# Fitting a nanobody to a helical face of TerB

A binder for the tellurite resistance protein TerB from Flavobacteriaceae faces a problem of mixed chemistry. The helices at this site expose aromatic and aliphatic side chains among acidic and basic ones, so covering the nonpolar surface also means accommodating nearby charges.

The target sequence, possibly one domain of the protein, is: MLNSEKTANEFYQSLGKLFYAVAMADDEVRPAEVTRLRKYVRKYWLDVDGFEDEFHTDAAYQIEIVFDWLDDEEKGADHYFEEFKEFYTEHADKFTDKLKALILETAESIASSFAGTNRAEMLAIFKLKQLFNH

The starting nanobody is: EVQLVESGGGLVQPGGSLRLSCAASGYITSNFAFGWYRQAPGKGREFVAAIYKTTFTFYADSVKGRFTISRDNSKNTVYLQMNSLRAEDTAVYYCAAKDYEDYTPKYWGQGTQVTVSS

In silico complex, binder last:
């Protein structure tokens, strides 16, 4: 019981770092990316099965807070992607196929400037897909 | 309006401990997040730790396991307990706060100096 709240918090922290790395892939977080993050975090993460009953009410705020507090720091996207990768590698058994799909969909929605121009964000999504598939 | 006043900085030897405080005054709601940043000479500002309500905490990897952020529920005061201090922890430490219901810009304190020197 006590460990499940701490585990959920660490999980949401790692997601905030990942989504920050996607948004920061070209070394700048744009207002549109912040707006997309808020929109899709609240859309996808309020109703996630297995996270709704005890911790879900704050999940969107927790992801937003991590993203927002990292956004005021000058570290690069590669740094935060590596932090997510370390968390994922250590806790890979907690990442179901359904969860990986939700994470990918959220990340792709944040980076949705794929309308032909942002190669750095496409590379970040590719790296994430490779991580989840080896 | 929110004002933040940091205290507790000082000179400490490597391996030592120090506790920073951040007293918040003004209109504070339950949807505020609080935290700490630091800036060493010649470097950019670096995230240290944040707390939302009392149970959601997160830390920069460089301080995880050594620093603990906490908040006094009866006061609008946030603490940073810093243990096992190293020379690279030398910096000005800034308290910050942000309201996530109204999504205001962050409020910042004026900073407190922490120096770790042998």
């Amino acid at each position: 019981m006590l460990n499940s709240e701490k585990t959920a918090n660490e999980f949401y922290q790692s997601l905030g770092k990942l989504f920050y790395a996607v948004a920061m892939a070209d070394d700048e977080v744009r207002p549109a990316e912040v707006t997309r993050l808020r929109k899709y975090v609240r859309k996808y993460w309020l109703d996630v099965d297995g996270f709704e009953d005890e911790f879900h009410t704050d999940a969107a705020y927790q992801i937003e807070i991590v993203f927002d507090w990292l956004d005021d720091e000058e570290k690069g996207a590669d740094h935060y992607f590596e932090e997510f990768k370390e968390f994922y590698t250590e806790h890979a058994d907690k990442f179901t196929d359904k969860l990986k799909a939700l994470i990918l969909e959220t990340a792709e929605s944040i980076a949705s400037s794929f309308a032909g121009t942002n190669r750095a964000e496409m590379l970040a999504i590719f790296k994430l897909k490779q991580l989840f598939n080896h | 309006e929110v004002q933040l006043v940091e205290s507790g900085g000082g000179l400490v030897q490597p391996g030592g401990s120090l506790r920073l405080s951040c007293a918040a005054s003004g209109y504070i709601t339950s949807n505020f997040a609080f935290g700490w940043y630091r800036q060493a000479p010649g470097k950019g500002r670096e995230f240290v730790a944040a707390i939302y309500k009392t149970t959601f905490t997160f830390y920069a990897d460089s301080v995880k396991g050594r620093f603990t952020i906490s908040r006094d529920n009866s006061k609008n005061t946030v603490y940073l307990q810093m243990n096992s201090l190293r020379a690279e922890d030398t910096a000005v430490y800034y308290c910050a706060a942000k309201d996530y219901e109204d999504y205001t810009p962050k409020y910042w304190g004026q900073g407190t100096q922490v120096t770790v020197s042998s």

Numbering runs sequentially along each chain and follows no antibody scheme. All structures are computed, and each mutant's effect is inferred from how a model judges the interface, with nothing measured.

At the outset, the nanobody's CDR2 loop lays Y52, F56 and F58 across a patch that includes target Y61, I65, V66 and W69. In CDR3, K98 forms a salt bridge with target D68, and Y100 hydrogen-bonds to the same residue. Each mutant is compared with the reference, the best design up to that point, which is initially the starting nanobody. Mutations always refer to the binder.

## 1. F32M and Y100P

Together, F32M and Y100P are predicted to weaken binding greatly, and the model cannot place the mutant reliably. F32, in CDR1, has no stable target contact, whereas Y100 lies against target Y61, I65 and D68 and hydrogen-bonds to D68 and W69. Proline lacks the aromatic ring and hydroxyl and constrains the backbone, making Y100P the likelier cause, although F32M could disturb its own loop.

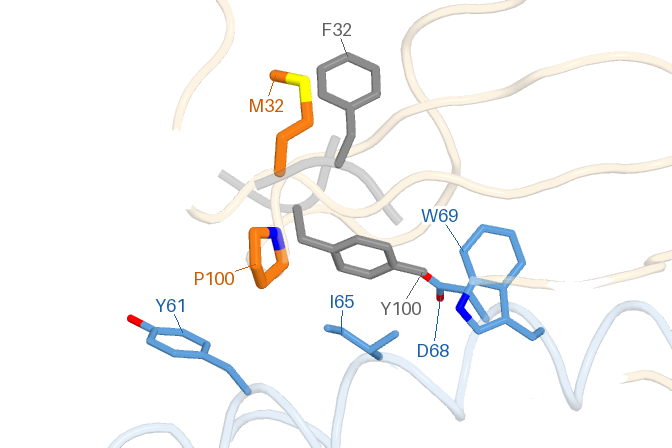
Y100P and F32M are shown with target Y61, I65, D68 and W69, with old side chains gray, new ones orange and target residues blue. These views use one predicted model apiece and draw its polar contacts as dashes; the text counts only contacts that most of the models share.

## 2. G35P and A50P

The pair G35P and A50P is predicted to strengthen binding. In CDR1, G35 grazes target W69, while P35 has no lasting contact. In CDR2, A50 rests on W69, while P50 rests on target I65. The nanobody shifts: Y37 and A33 leave W69, F47 gains a backbone hydrogen bond to target D72, and F56 reaches target Y12 and I65. The rigid prolines may favor this new seating, but their contributions cannot be separated. This mutant becomes the reference.

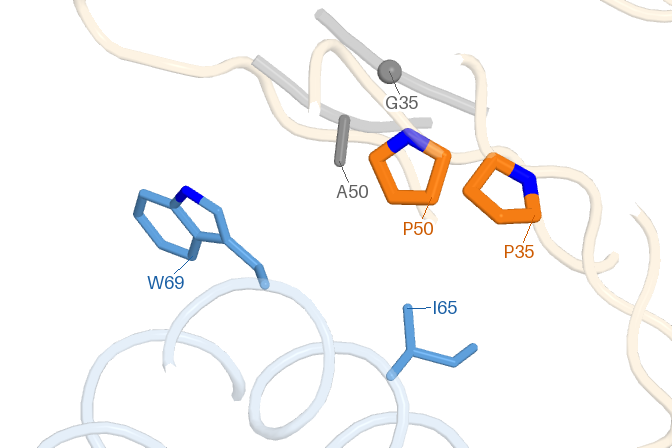
A50P and G35P are shown with target I65 and W69.

## 3. Y52K and E101Q

Predicted binding weakens sharply with Y52K and E101Q, leaving no dependable model of the complex. In the reference, Y52 hydrogen-bonds to target D58 and covers Y61, Q62 and I65 as well. E101, in CDR3, touches target Y61 and makes a backbone hydrogen bond to R42. Glutamine could in principle keep those contacts, so suspicion falls on exchanging a broad ring for a flexible, charged lysine.

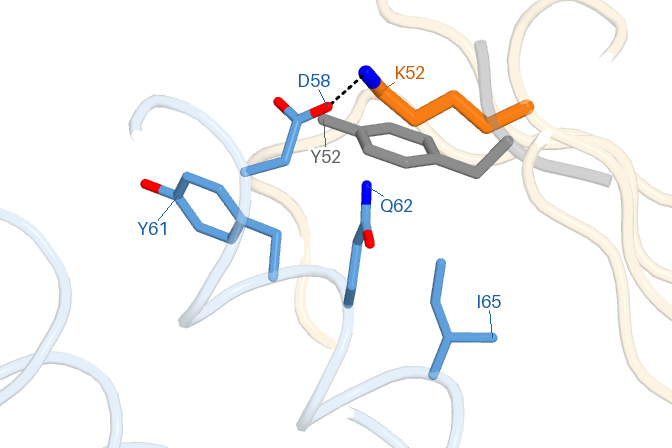
Y52K is shown with target D58, Y61, Q62 and I65.

## 4. T57L and Y103E

Combining T57L with Y103E is predicted to weaken binding. T57, in CDR2, has a backbone hydrogen bond to target N9, which L57 only brushes. Y103, in CDR3, leans on target R38, whereas E103 makes no consistent contact despite its complementary charge. The bond from E101 to target R42 also disappears. An opposite charge nearby evidently does not guarantee a salt bridge.

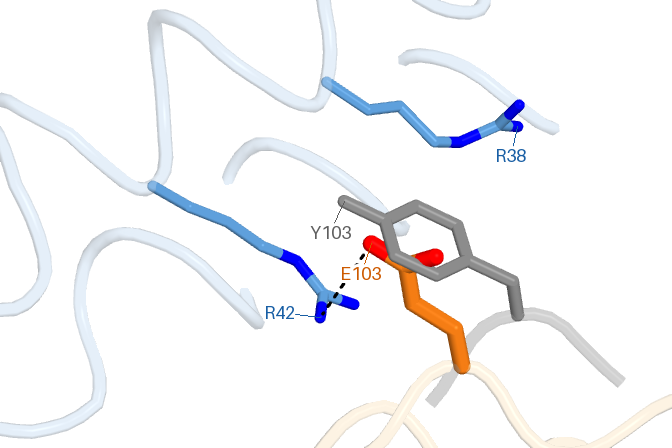
Y103E is shown with target R38 and R42.

## 5. F56E and F58Y

With F56E and F58Y, the model predicts much weaker binding and finds no trustworthy arrangement. F56 normally contacts target N9, Y12, Q62 and I65, and F58 contacts Q13, I65, V66 and W69. Burying a carboxylate in this partly nonpolar patch would be costly, and the tyrosine hydroxyl may also lack room or a partner.

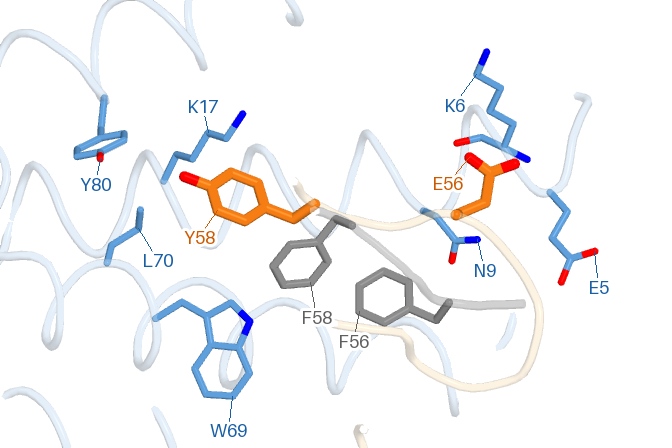
F58Y and F56E are shown with target E5, K6, N9, K17, W69, L70 and Y80.

## 6. Y59W and K106S

The Y59W and K106S mutant is predicted to bind more weakly. At CDR2 position 59, either ring only skims target W69. In CDR3, K106 forms a salt bridge with target D68, and serine makes no replacement contact. F47 also loses its backbone bond to target D72, although Y37 gains a hydrogen bond there. The lost bridge, the bulkier ring or the rearrangement could each contribute.

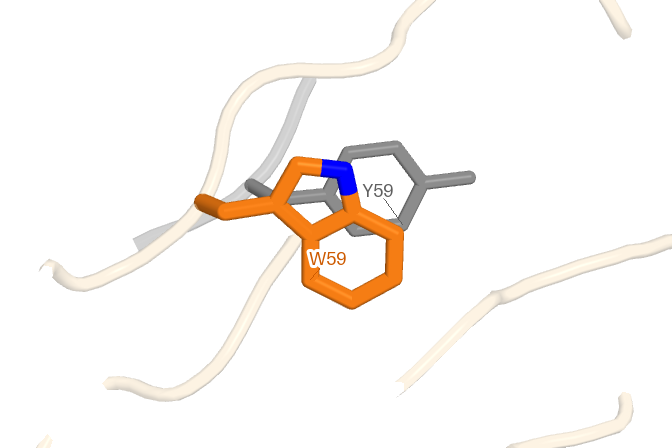
Y59W is shown, with no target residue near enough to be drawn.

## 7. Y100W and Y103A

A large predicted loss of binding follows Y100W and Y103A. Y100 spans target Y61, E64, I65 and D68, hydrogen-bonding to D68. W100 keeps Y61 and a backbone bond to R42, but turns toward target R38 and L46, giving up E64, I65 and D68. A103 retains only a trace of the tyrosine's contact with R38. The larger ring at 100 appears to gain peripheral contacts at the expense of central ones.

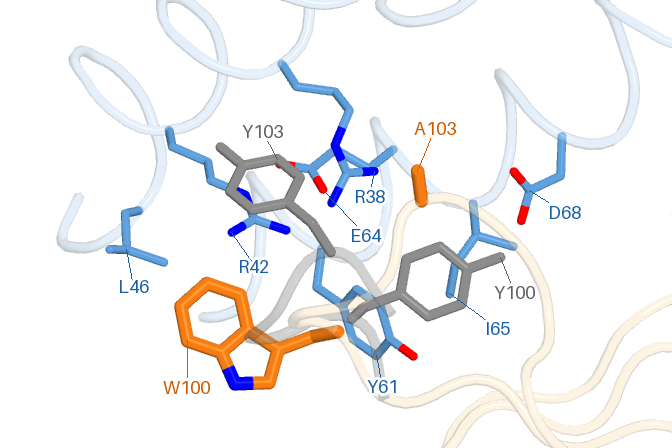
Y100W and Y103A are shown with target R38, R42, L46, Y61, E64, I65 and D68.

## 8. Y52F and T55Y

Y52F and T55Y leave predicted binding essentially unchanged, and the reference stays. F52 loses the hydrogen bond to target D58 but still covers D58, Y61, Q62 and I65. Y55, in CDR2, preserves the threonine's contact with target E5 and its backbone bond to N9. Unless the two effects cancel, the ring at 52 matters more than its hydroxyl, and position 55 has room to spare.

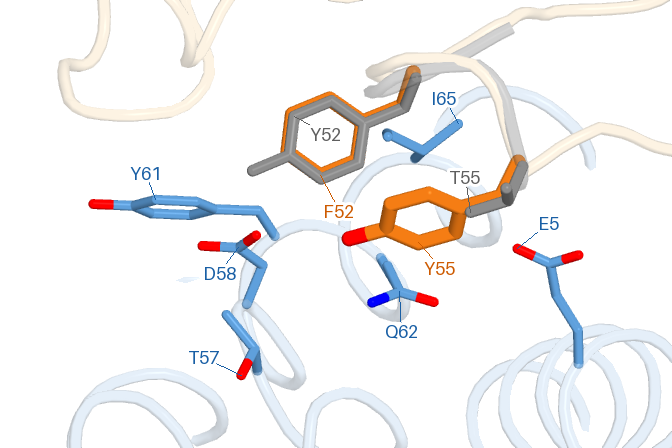
Y52F and T55Y are shown with target E5, T57, D58, Y61, Q62 and I65.

## 9. F58H and K98G

Introducing F58H and K98G is predicted to weaken binding severely, and the mutant has no reliable placement. Histidine offers a smaller, more polar ring where F58 meets target I65, V66 and W69. Glycine removes the salt bridge from K98 to target D68, along with a possible repulsion from target R38. Either the nonpolar contact or the charge pair may be the critical loss.

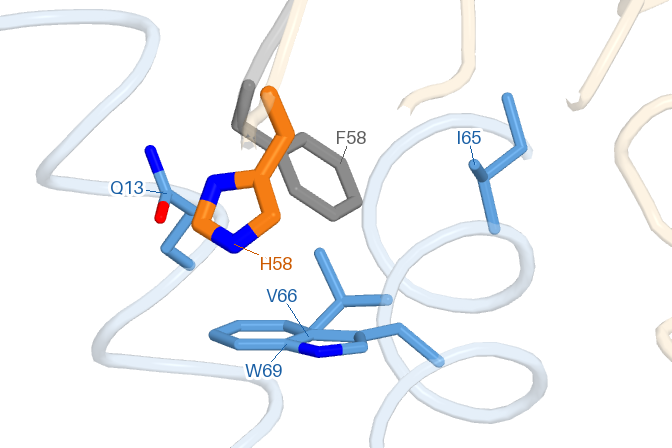
F58H, laid onto the reference's pose, is shown with target Q13, I65, V66 and W69.

## 10. Y52N and T55R

For Y52N with T55R, predicted binding is far weaker and the docking becomes uncertain. Asparagine is too small to cover the stretch from target D58 to I65 as Y52 does. Arginine at 55 might pair with target E5, which T55 touches, but no such pairing is established. Together with mutants 3 and 8, this suggests that position 52 needs an aromatic ring.

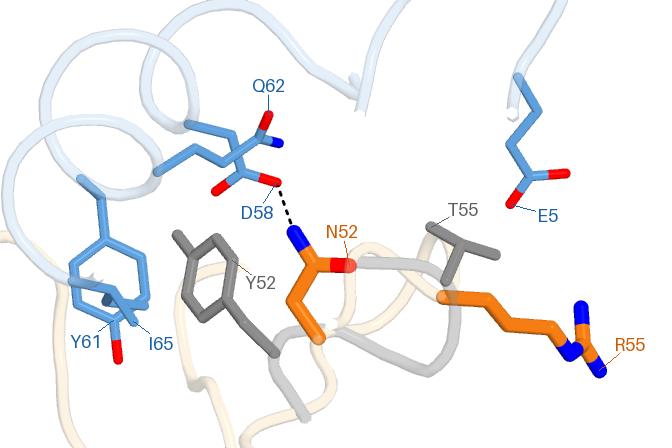
Y52N and T55R are shown with target E5, D58, Y61, Q62 and I65.

## 11. F56L and Y100T

F56L and Y100T are predicted to weaken binding greatly, with no convincing complex emerging. Leucine remains hydrophobic but lacks the flat face that F56 presents to target Y12 and I65. Threonine has a hydroxyl, yet is probably too short to reproduce the bond from Y100 to target D68 while also covering Y61 and I65.

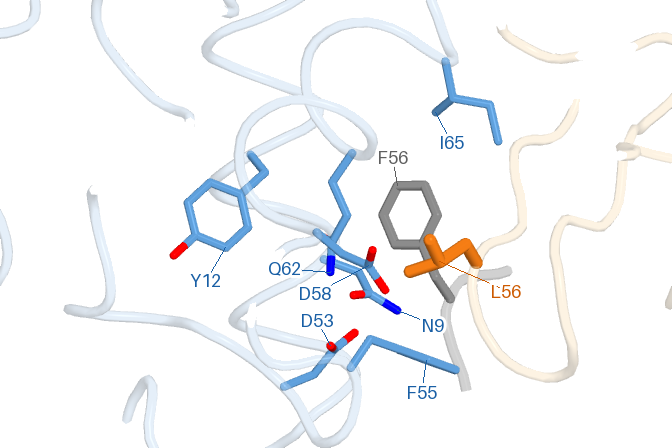
F56L is shown with target N9, Y12, D53, F55, D58, Q62 and I65.

## 12. F56L and Y100S

Pairing F56L with Y100S also weakens predicted binding drastically and leaves the placement unresolved. Serine offers even less surface than threonine to target Y61, E64 and I65. Since both mutants carry F56L, they cannot reveal which lost ring matters more, but both remove aromatic contacts with target I65.

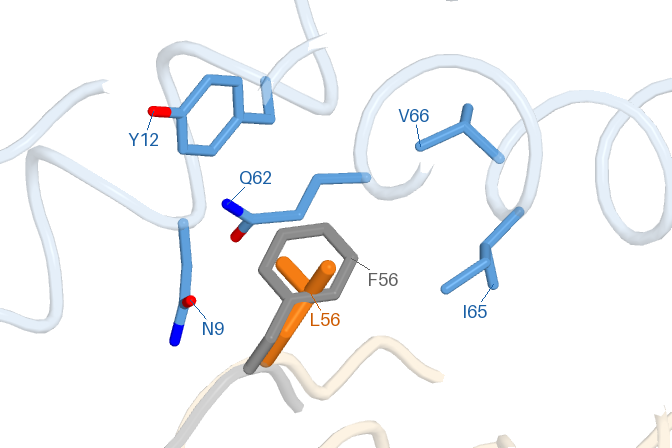
F56L is shown with target N9, Y12, Q62, I65 and V66.

## 13. K98R and K106N

K98R and K106N together are predicted to strengthen binding. R98 keeps the salt bridge to target D68 without the close approach to positively charged target R38 that K98 makes. N106 gives up its predecessor's bridge to D68, while Y103 now lies against that aspartate and hydrogen-bonds to it. One arginine and a tyrosine may suit D68 better than two lysines do. The bridge from 106, also lost in mutant 6, is thus dispensable in this setting. This mutant becomes the reference.

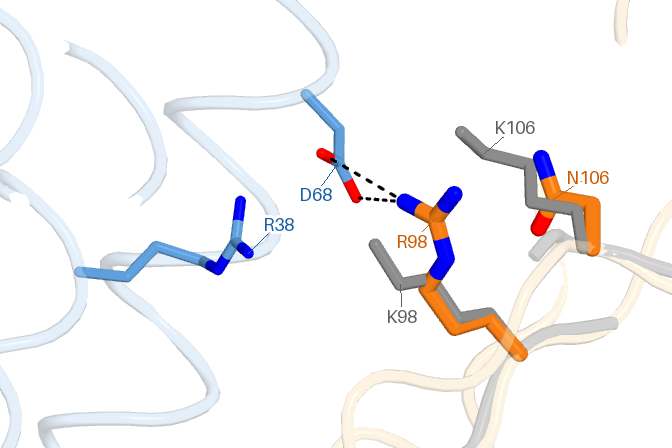
K98R and K106N are shown with target R38 and D68.

## 14. A33V and E101D

The model predicts much weaker binding for A33V with E101D. In CDR1, V33 touches target I65 just as alanine does. The shorter D101 hydrogen-bonds to target Y61 but loses the backbone bond to R42. Elsewhere, P50 leaves target I65 and F47 leaves target D72, hinting that the branched valine crowds the interface.

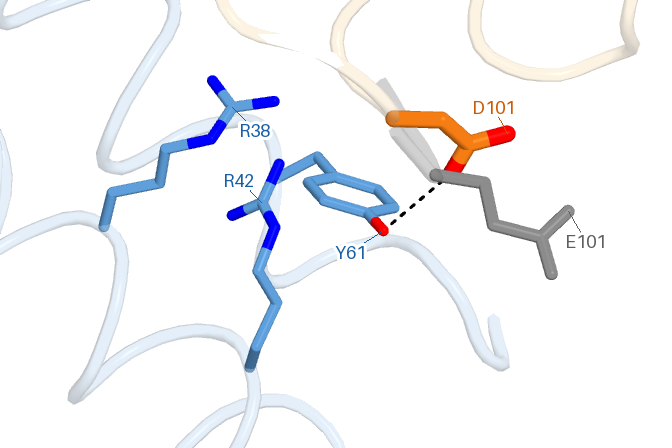
E101D is shown with target R38, R42 and Y61.

## 15. P35G and E101D

P35G combined with E101D is predicted to weaken binding. The restored glycine grazes target W69, which proline does not stably touch. D101 retains the backbone bond to target R42 and adds contact and a hydrogen bond with Y61. These contacts do not explain the decline, which might instead reflect lost backbone rigidity.

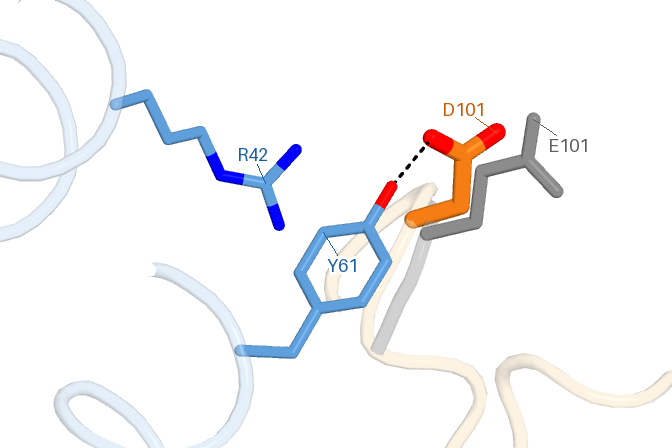
E101D is shown with target R42 and Y61.

## 16. A33V and P50A

Binding is predicted to weaken substantially with A33V and P50A. V33 remains on target I65, but A50 loses the proline's contact with it. The nanobody shifts, N31 leaves target Y61, and F47 moves its backbone hydrogen bond from target D72 to E73. Extra bulk at 33 and less at 50 may both upset the fit around I65.

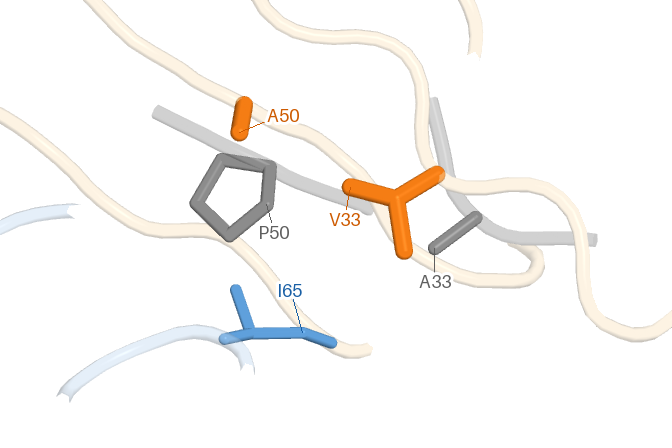
A33V and P50A are shown with target I65.

## 17. A33V and P35G

The combination of A33V and P35G is predicted to weaken binding greatly. V33 now reaches target W69 as well as I65, and G35 brushes W69. The nanobody shifts, restoring the contacts of Y37 with W69 seen at the start, while N31 leaves target Y61 and F47 leaves D72. All three A33V mutants suffer large losses and break the F47 contact with D72, which implicates valine, although it is never tested alone.

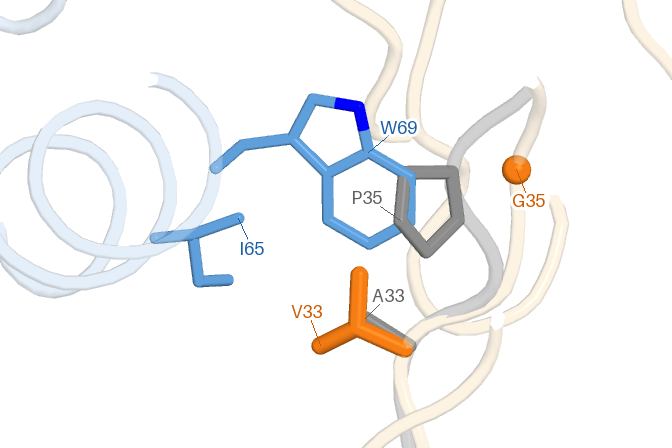
A33V and P35G are shown with target I65 and W69, with the old binder laid onto the new pose.

## The resulting design

The best design is mutant 13, carrying G35P, A50P, K98R and K106N. It is predicted to bind far more strongly than the starting nanobody, though the modelled interface is only moderately confident.

Its sequence is: EVQLVESGGGLVQPGGSLRLSCAASGYITSNFAFPWYRQAPGKGREFVAPIYKTTFTFYADSVKGRFTISRDNSKNTVYLQMNSLRAEDTAVYYCAARDYEDYTPNYWGQGTQVTVSS

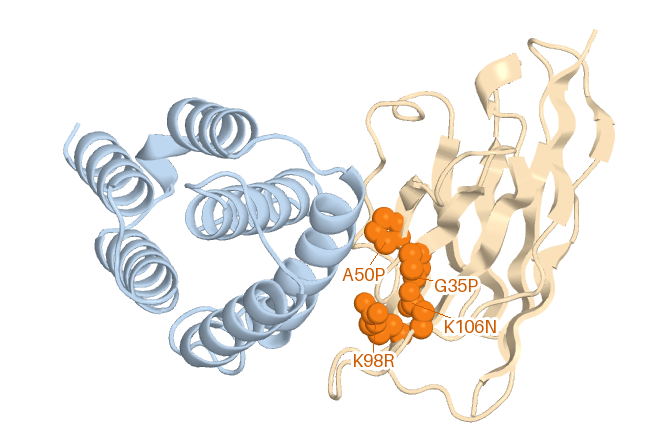
The whole final complex is shown with the target pale blue, the binder pale orange and side chains that differ from the start as orange spheres.

## What this target wants from a binder

The predictions favor aromatic coverage of target I65 and its neighbors Y61, V66 and W69. Binder position 52 accepts tyrosine or phenylalanine, while 56 and 58 do best with phenylalanine and 100 with tyrosine, whose hydroxyl can reach target D68. Alanine at 33 and prolines at 35 and 50 accompany the preferred seating, in which framework F47 meets target W69 and D72.

Around this core, the predictions favor well-placed polar partners: R98 and Y103 for target D68, K53 for target D58, and backbone hydrogen bonds from position 55 to target N9 and from 100 and 101 to target R42. Position 55 tolerates tyrosine, and 106 need not be charged.

Because the mutations come in pairs, individual preferences remain inferences. With that caution, the predictions argue against replacing the central rings with small, polar or charged residues, enlarging positions 33 or 100, removing the prolines, or leaving target D68 without a positive partner at 98.